The target is Helicobacter ribonuclease HII: MVCGIDEAGRGCLCGSLFVCGVLGEENMLSSLGIKDSKKLSTKQRFVLDATLQELTKEKRLYFYLIEKSAQDIDTFGISVCMKEALESILRHFLDLRLNIEQFLFDGNTTFGIDKKYSNLHTLIKGDEKNLLIAAASIIAKVAKDSQMLQLHKMYPQYDFASNKGYGTAKHKEAINEFGITPFHRKSFRLS

The starting nanobody, numbered sequentially like the target: QVQLVESGGGLVQAGGSLRLSCTASGRTSSIKTVAWFRQAPGKERDRVSAITGYGGITWYHDSVKGRFTISRDNAKNTVYLQMNSLKPEDTAVYYCAALKVYSISPGVEYDYWGQGTQVTVSS

The predicted pose of the binder on its target:
């Protein structure tokens, strides 16, 4: 089995960072039409997430999703949050005592994880090259999108349902007019 | 840290119902997944049900599906297990457990455990 890892929301002005690991056999996913979550519609991502959750319930996939809040990011910085999330995913899956060939993280850095985690490899555009990374991307994206939909109900003036916490012109205009919420990343440049 | 306290266990006749509660205290914002486990005498501890804060995703063991319902009340930091149509085979100590991460995957090792509450189903 291989563990694919990806994140969502690293560059957002608002809401949490989500980092997901998915462990399984890539051939279990080959018929599902899985692609990089950013190439799918929001509705397609929610449908695929539900399918992935059913496979998890059937013991055909394993998933582990880490959330780092805006407060965590402000306190420790985004790179430390990423490092801690990656290490938590690796530790958790290694504790399952399953046969894991390798861990594949979508990107070009491991954020300086402890050297004892020797079986983590980066893969640039990994969500286009490996279906387990693509599955991790979908789960992380759906978690981020779901959070932003909930925040939109509380703070409709920021248009989180559309911008998903990213710094669009409309989002930045709302920050100028209404200020920030407790869920904005104060350590980020918000203007 | 996090403390988990179970309540609602007891003795019930077959076909009856019980509602278990798991109340969390301490750093409860770190809790992302809650599960119920049970252990009958001489058997290994088995997961019965789980619920995550991510999308309200639930999991049920096949032996309880359709009879048991897991739910949560975030305002009270409490997770419930409604147990209906109870059978003598459901007799066990029931444990609440929590994870700092979102997962319903099987075989996940849980971060926090309660002391357990006895459920006894008489025929």
């Amino acid at each position: 089995m291989v563990c694919g890892i990806d994140e969502a929301g690293r560059g957002c002005l608002c809401g949490s960072l989500f980092v997901c690991g998915v462990l399984g056999e890539e051939n279990m996913l080959s018929s599902l039409g899985i692609k990089d979550s950013k190439k799918l519609s929001t509705k397609q991502r929610f449908v695929l997430d539900a399918t992935l959750q059913e496979l998890t319930k059937e013991k055909r996939l394993y998933f582990y999703l880490i959330e780092k809040s805006a407060q965590d990011i402000d306190t420790f910085g985004i790179s430390v949050c990423m490092k801690e999330a990656l290490e938590s995913i690796l530790r958790h899956f290694l504790d399952l005592r399953l046969n894991i060939e390798q861990f594949l993280f979508d990107g070009n850095t491991t954020f300086g994880i402890d050297k004892k985690y020797s079986n983590l490899h980066t893969l640039i555009k990994g969500d286009e090259k490996n279906l387990l990374i693509a599955a991790a991307s979908i789960i992380a994206k759906v978690a981020k999108d779901s959070q932003m939909l909930q925040l939109h109900k509380m703070y409709p003036q920021y248009d989180f349902a559309s911008n998903k916490g990213y710094g669009t012109a409309k989002h930045k205009e709302a920050i100028n007019e209404f200020g920030i919420t407790p869920f904005h990343r104060k350590s980020f440049r918000l203007s | 840290q996090v403390q988990l306290v179970e309540s609602g266990g007891g003795l019930v006749q077959a076909g009856g119902s019980l509602r278990l509660s798991c109340t969390a205290s301490g750093r409860t914002s770190s809790i992302k997944t809650v599960a119920w486990f049970r252990q009958a005498p001489g058997k290994e501890r088995d997961r019965v049900s789980a619920i995550t804060g991510y999308g309200g995703i639930t999991w049920y063991h096949d032996s309880v599906k359709g009879r048991f319902t897991i739910s949560r009340d975030n305002a009270k930091n409490t997770v419930y297990l409604q147990m209906n149509s109870l059978k003598p085979e459901d007799t066990a100590v029931y444990y609440c457990a929590a994870l700092k991460v979102y997962s319903i995957s099987p075989g996940v090792e849980y971060d926090y455990w309660g002391q357990g509450t006895q459920v006894t189903v008489s025929s």

All structures and binding effects here are computed predictions, not measurements.

## Variant 1

With the binder's CDR3 swaps Tyr102 to Leu, Ile104 to Leu, Ser105 to Tyr and Gly107 to Met, is less affinity retained than in the starting design?

Result: Yes, far less is predicted. Originally, Tyr102 hydrogen-bonds to target Glu67 and the Leu65 backbone, Ile104 rests on Thr56, Lys57 and Phe63, Ser105 bonds to the Phe63 backbone, and Gly107 grazes Leu96. The variant cannot be placed reliably, and no single swap can be blamed.

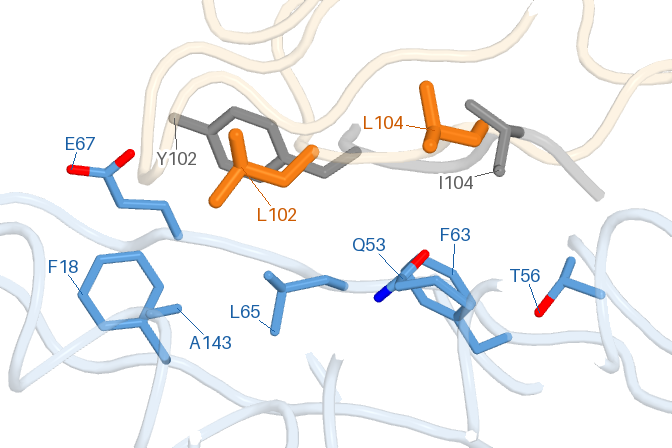
Tyr102 to Leu and Ile104 to Leu near Phe63, Leu65 and Glu67, with old side chains gray, new ones orange and target residues blue. Dashes in these pictures mark polar contacts in a single prediction; a bond that most other predictions lack is treated as absent in the text.

## Variant 2

What does Leu99 to Ala, in CDR3, do to affinity?

Result: It raises predicted affinity and joins the current lead. Neither residue steadily touches the target. Elsewhere, binder Ile57 gains packing on target Lys57 and Pro106 on Leu96, while Tyr102 stops packing on Glu67. The smaller side chain may let the loop settle differently.

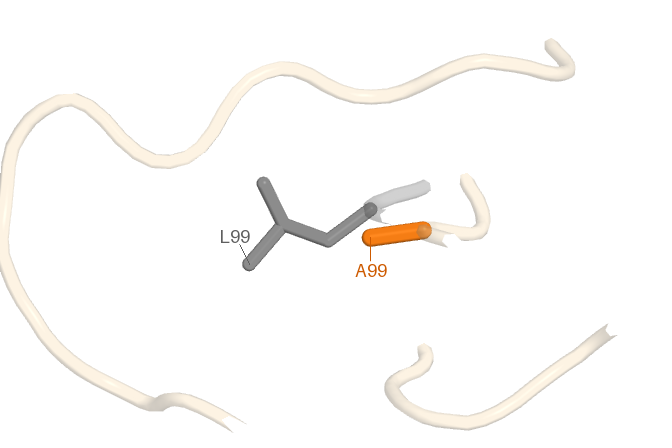
Leu99 to Ala, with no target residue close enough to draw.

## Variant 3

What does Ser105 to Asn, in CDR3, do to binding?

Result: It strengthens modelled binding and is carried forward. In the current lead, serine hydrogen-bonds to target His92. Asparagine keeps that bond, adds one to the Phe63 backbone and packs against Tyr62 and His92. Its longer amide may help bridge these sites.

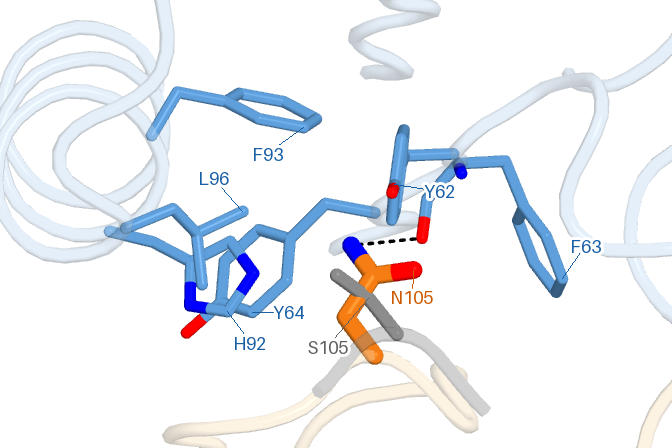
Ser105 to Asn beside target Tyr62, Phe63 and His92.

## Variant 4

How does binding shift, if at all, with Ile57 to Thr in CDR2?

Result: Predicted binding hardly shifts, so the current lead stays. Isoleucine lies against target Gln53 and Lys57. Threonine keeps the Lys57 contact and hydrogen-bonds to Gln53, apparently an even trade of packing for polarity.

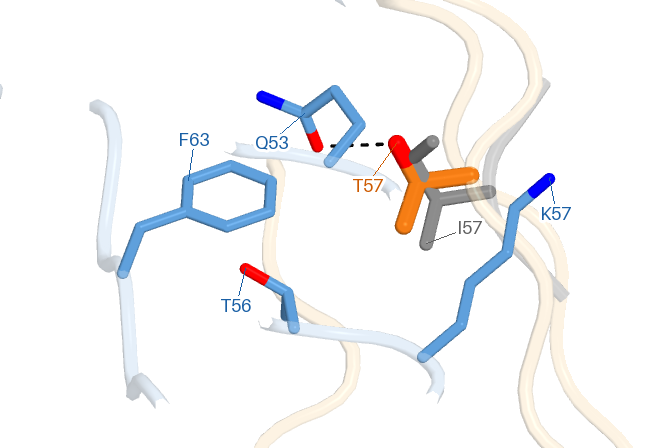
Ile57 to Thr beside target Gln53 and Lys57.

## Variant 5

Do Ile57 to Leu and Thr58 to Val in CDR2, with Ser103 to Asp and Asn105 to Gln in CDR3, raise, lower or preserve binding?

Result: They lower predicted binding sharply and are dropped. The binder moves, losing the bonds from Ser103 and Asn105 to the target's Phe63 backbone. Leu57 now meets target Gln147, Gln150, Leu151 and Phe183, and Asp103 forms a salt bridge with Lys153. Val58 and Gln105 make little or no contact. Which swap drives the move is unclear.

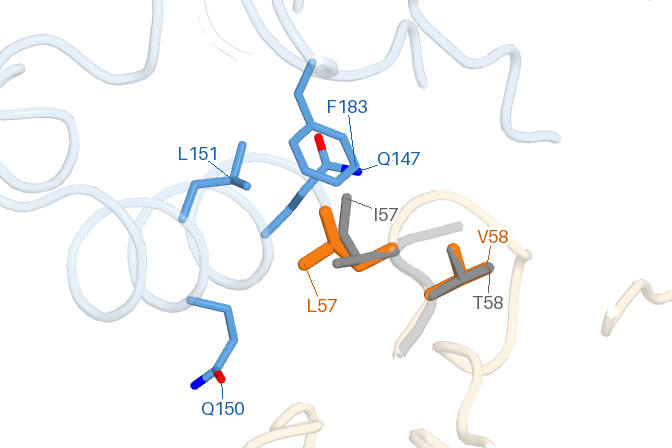
Ile57 to Leu and Thr58 to Val near target Gln147, Gln150, Leu151 and Phe183, with the old binder laid onto the variant's pose.

## Variant 6

Would Tyr54 to Arg in CDR2, with Tyr102 to Ile, Pro106 to Thr and Gly107 to His in CDR3, be worth keeping?

Result: No, modelled binding falls steeply. In the current lead, Tyr54 bonds to target Asp49 and sits against Leu65, Ile139, Val142 and Ala143, while Pro106 covers Tyr62 and Leu96. No dependable pose emerges for the variant. Charged arginine may suit Tyr54's hydrophobic patch poorly, but its effect is not isolated.

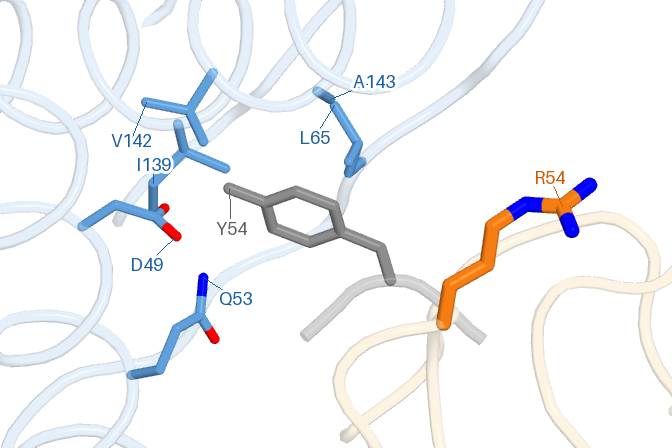
Tyr54 to Arg near target Asp49, Leu65 and Val142, with the variant laid onto the earlier design's pose.

## Variant 7

Does the CDR3 swap Val108 to Leu leave less affinity than the current lead has?

Result: No, predicted affinity is similar, and valine stays. Valine only brushes target Tyr64 and His92, whereas the longer leucine packs on both. Other shifts may offset this: binder Tyr54 exchanges target Val142 for Phe63, and Pro106 loses Leu96.

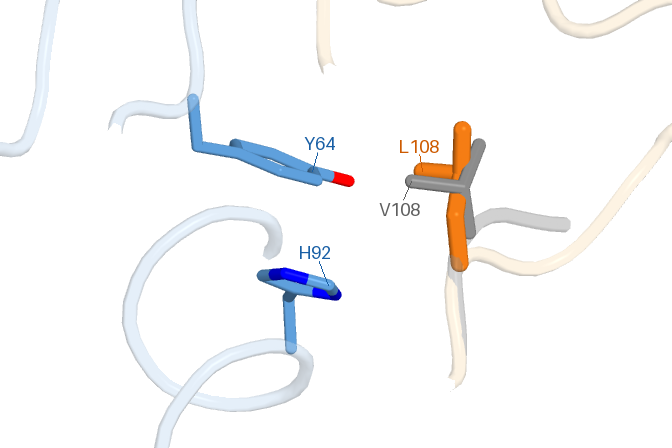
Val108 to Leu beside target Tyr64 and His92.

## Variant 8

Can you tell what Pro106 to Tyr, in CDR3, does to affinity?

Result: It greatly lowers predicted affinity and is discarded. Proline nestles against target Tyr62 and Leu96, but tyrosine merely skims Lys59. The compact ring probably both fits this spot and holds the loop's shape.

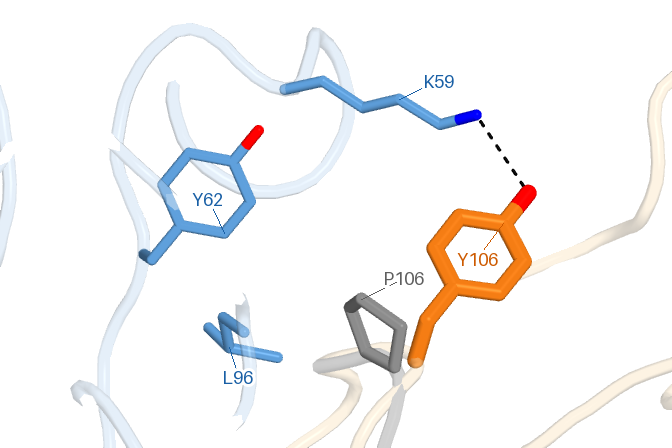
Pro106 to Tyr near target Lys59, Tyr62 and Leu96.

## Variant 9

What do Thr52 to Leu, Gly55 to Asn and Ile57 to Thr in CDR2, plus Val108 to Leu in CDR3, do to binding?

Result: They strengthen computed binding, and all enter the current lead. Leu52 packs on target Phe63, which threonine scarcely reached, and Asn55 bonds to Asp49, where glycine made no lasting contact. Thr57 rests on Gln53, and Leu108 on Tyr64. Binder Tyr54 also gains a bond to target Gln53, while Thr58 and Trp59 engage Lys57. Thr57 and Leu108 were each neutral alone, which points to the other swaps or to a combined effect.

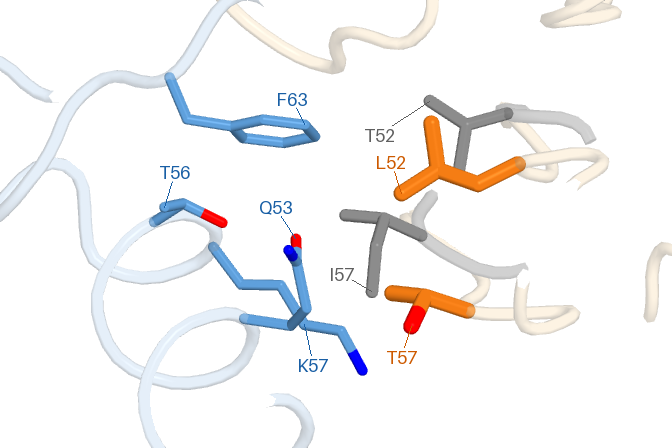
Ile57 to Thr and Thr52 to Leu near target Gln53, Lys57 and Phe63.

## Variant 10

Does binding shift with Ile104 to Leu in CDR3?

Result: Not appreciably in the prediction, and isoleucine stays. It packs on target Thr56 and Lys57, while leucine only grazes Gln53, Thr56 and Phe63. Snug packing here seems dispensable.

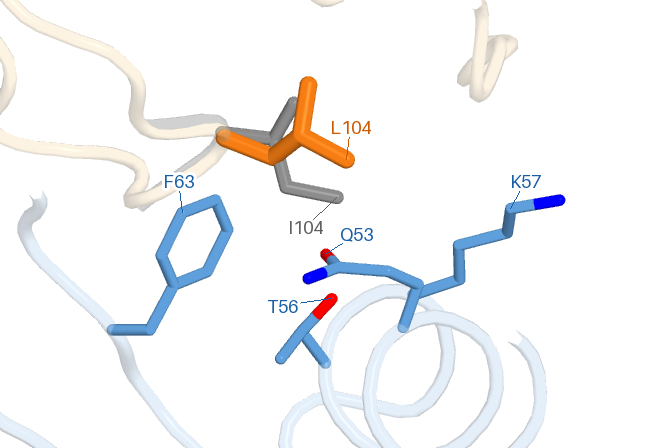
Ile104 to Leu near target Gln53, Thr56, Lys57 and Phe63.

## Variant 11

Does Val101 to Leu, in CDR3, raise, lower or preserve binding?

Result: It preserves predicted binding and is not adopted. Leucine extends valine's contact with target Tyr64 to Ile66 and His92. However, binder Asn105 trades its His92 bond for packing on Tyr64, which may cancel any benefit.

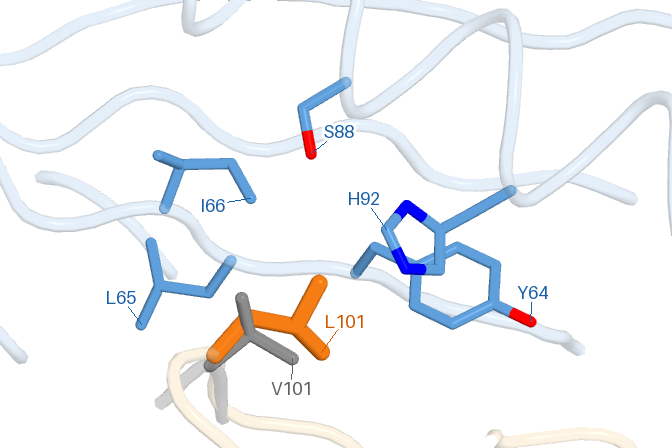
Val101 to Leu beside target Tyr64, Ile66 and His92.

## Variant 12

Would Asn105 to Ser, in CDR3, be worth adopting?

Result: Not especially; modelled binding barely changes, and asparagine stays. Serine loses the bond to target His92 but keeps the Tyr62 contact and the Phe63 backbone bond. Serine lacked these just before Variant 3, so reaching this strand may matter more than which residue does it.

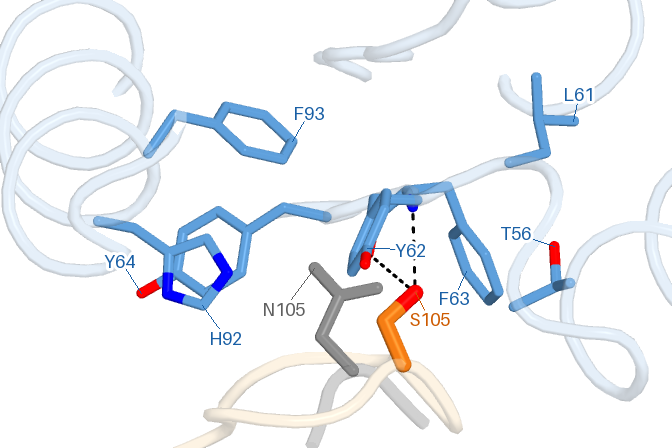
Asn105 to Ser beside target Tyr62, Phe63 and His92.

## Variant 13

With Ser103 to Lys in CDR3, does the binder retain less affinity than the current lead?

Result: Yes, less is predicted, so serine stays. Both residues touch target Tyr64, but only serine bonds to the Phe63 backbone, probably because its short hydroxyl side chain fits close to the strand. Binder Leu108 also loses target Tyr64, and a new bond from Glu109 to His92 apparently does not compensate.

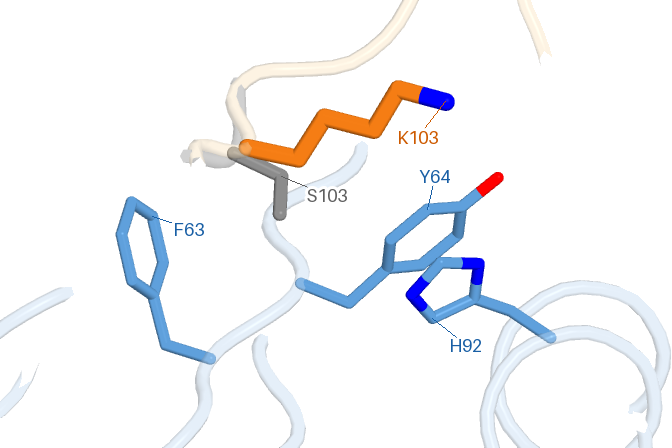
Ser103 to Lys near target Phe63, Tyr64 and His92.

## Variant 14

What happens to affinity with Tyr54 to Val in CDR2?

Result: Predicted affinity drops, and the swap is rejected. Tyrosine bonds to target Asp49 and Gln53 and packs on Leu65, Val142 and Ala143. Valine reaches only Ala143 and seems too small for the patch. Binder Asn55 also loses its Asp49 bond.

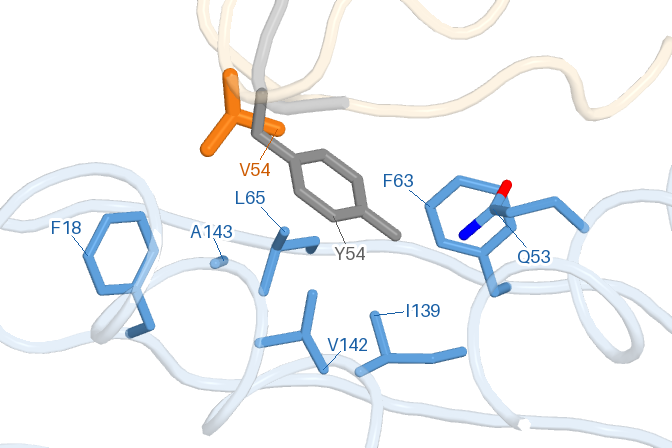
Tyr54 to Val near target Leu65, Val142 and Ala143.

## Variant 15

What does Tyr54 to Phe, in CDR2, do to binding?

Result: Nothing notable; computed binding holds steady, and tyrosine stays. Phenylalanine cannot bond to target Asp49 or Gln53, but it packs on Phe63, Leu65, Ile139, Val142 and Ala143. Set beside valine, this suggests the ring matters more than the hydroxyl.

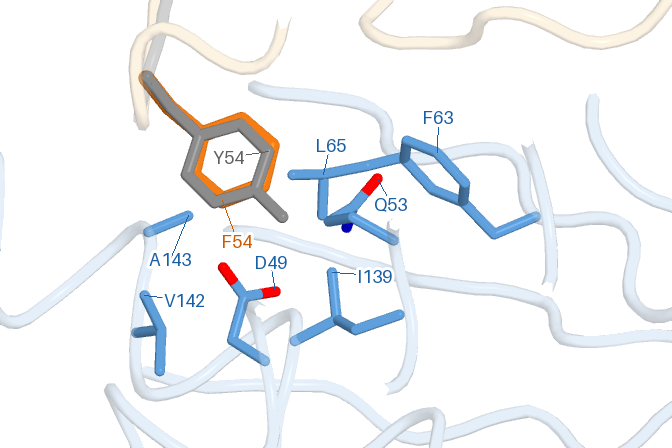
Tyr54 to Phe among target Phe63, Leu65, Ile139, Val142 and Ala143.

## Variant 16

How does binding shift with Trp59 to Asp in CDR2, plus Tyr102 to Ile, Pro106 to Val and Gly107 to Phe in CDR3?

Result: Predicted binding shifts downward, so none is kept. Asp59 still touches target Lys57. Ile102 retains the backbone bond with Leu65 but loses tyrosine's bond to Glu67. Val106 leaves Tyr62, while Phe107 moves onto Tyr62 and Leu96. The proline's loss echoes Variant 8, though its share is uncertain.

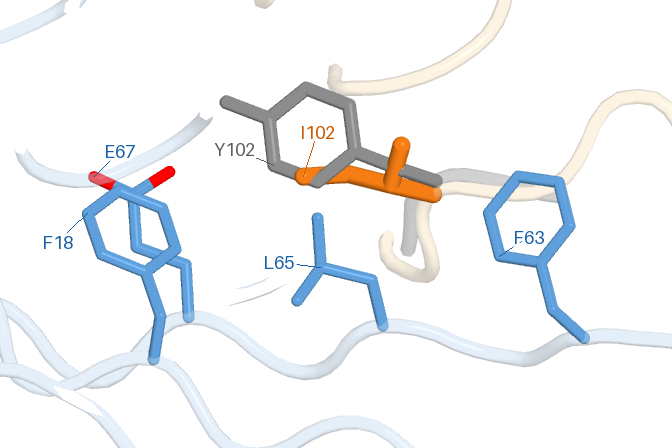
Tyr102 to Ile near target Leu65 and Glu67.

## What the target wants

The best design combines Variants 2, 3 and 9 and is predicted to bind far better than the start, with a confidently modelled interface: QVQLVESGGGLVQAGGSLRLSCTASGRTSSIKTVAWFRQAPGKERDRVSAILGYNGTTWYHDSVKGRFTISRDNAKNTVYLQMNSLKPEDTAVYYCAAAKVYSINPGLEYDYWGQGTQVTVSS

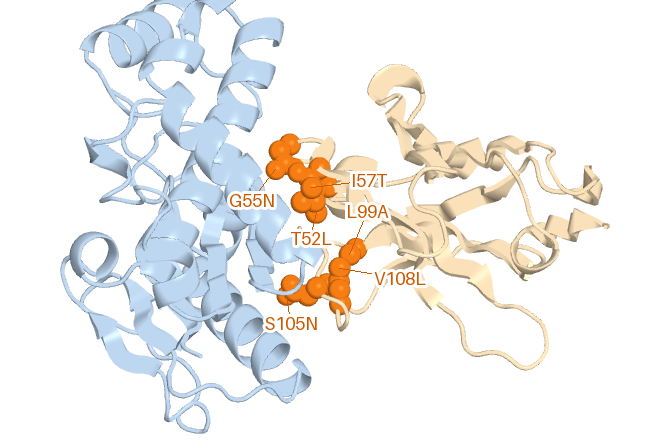
The final complex, with the target pale blue, the binder pale orange and side chains that differ from the start as orange spheres.

The predictions favor a CDR3 that follows the target strand from Tyr62 to Glu67. On the binder, that means a small hydrogen-bonding Ser103, Asn or Ser at 105, and a compact Pro106. Tyr102 pairs with the target's Leu65 backbone and Lys32 forms a salt bridge with Glu67, though neither is tested alone. Behind the interface, Ala is preferred to Leu at 99.

In CDR2, they favor an aromatic ring at 54 against target Leu65, Val142 and Ala143. Leu52 on target Phe63 and Asn55 at Asp49 are supported only as part of a group.

Leucine at binder positions 101, 104 or 108 makes little predicted difference alone. The swaps to avoid are Val at 54, Lys at 103 and especially Tyr at 106, along with combinations that replace several strand-binding residues at once.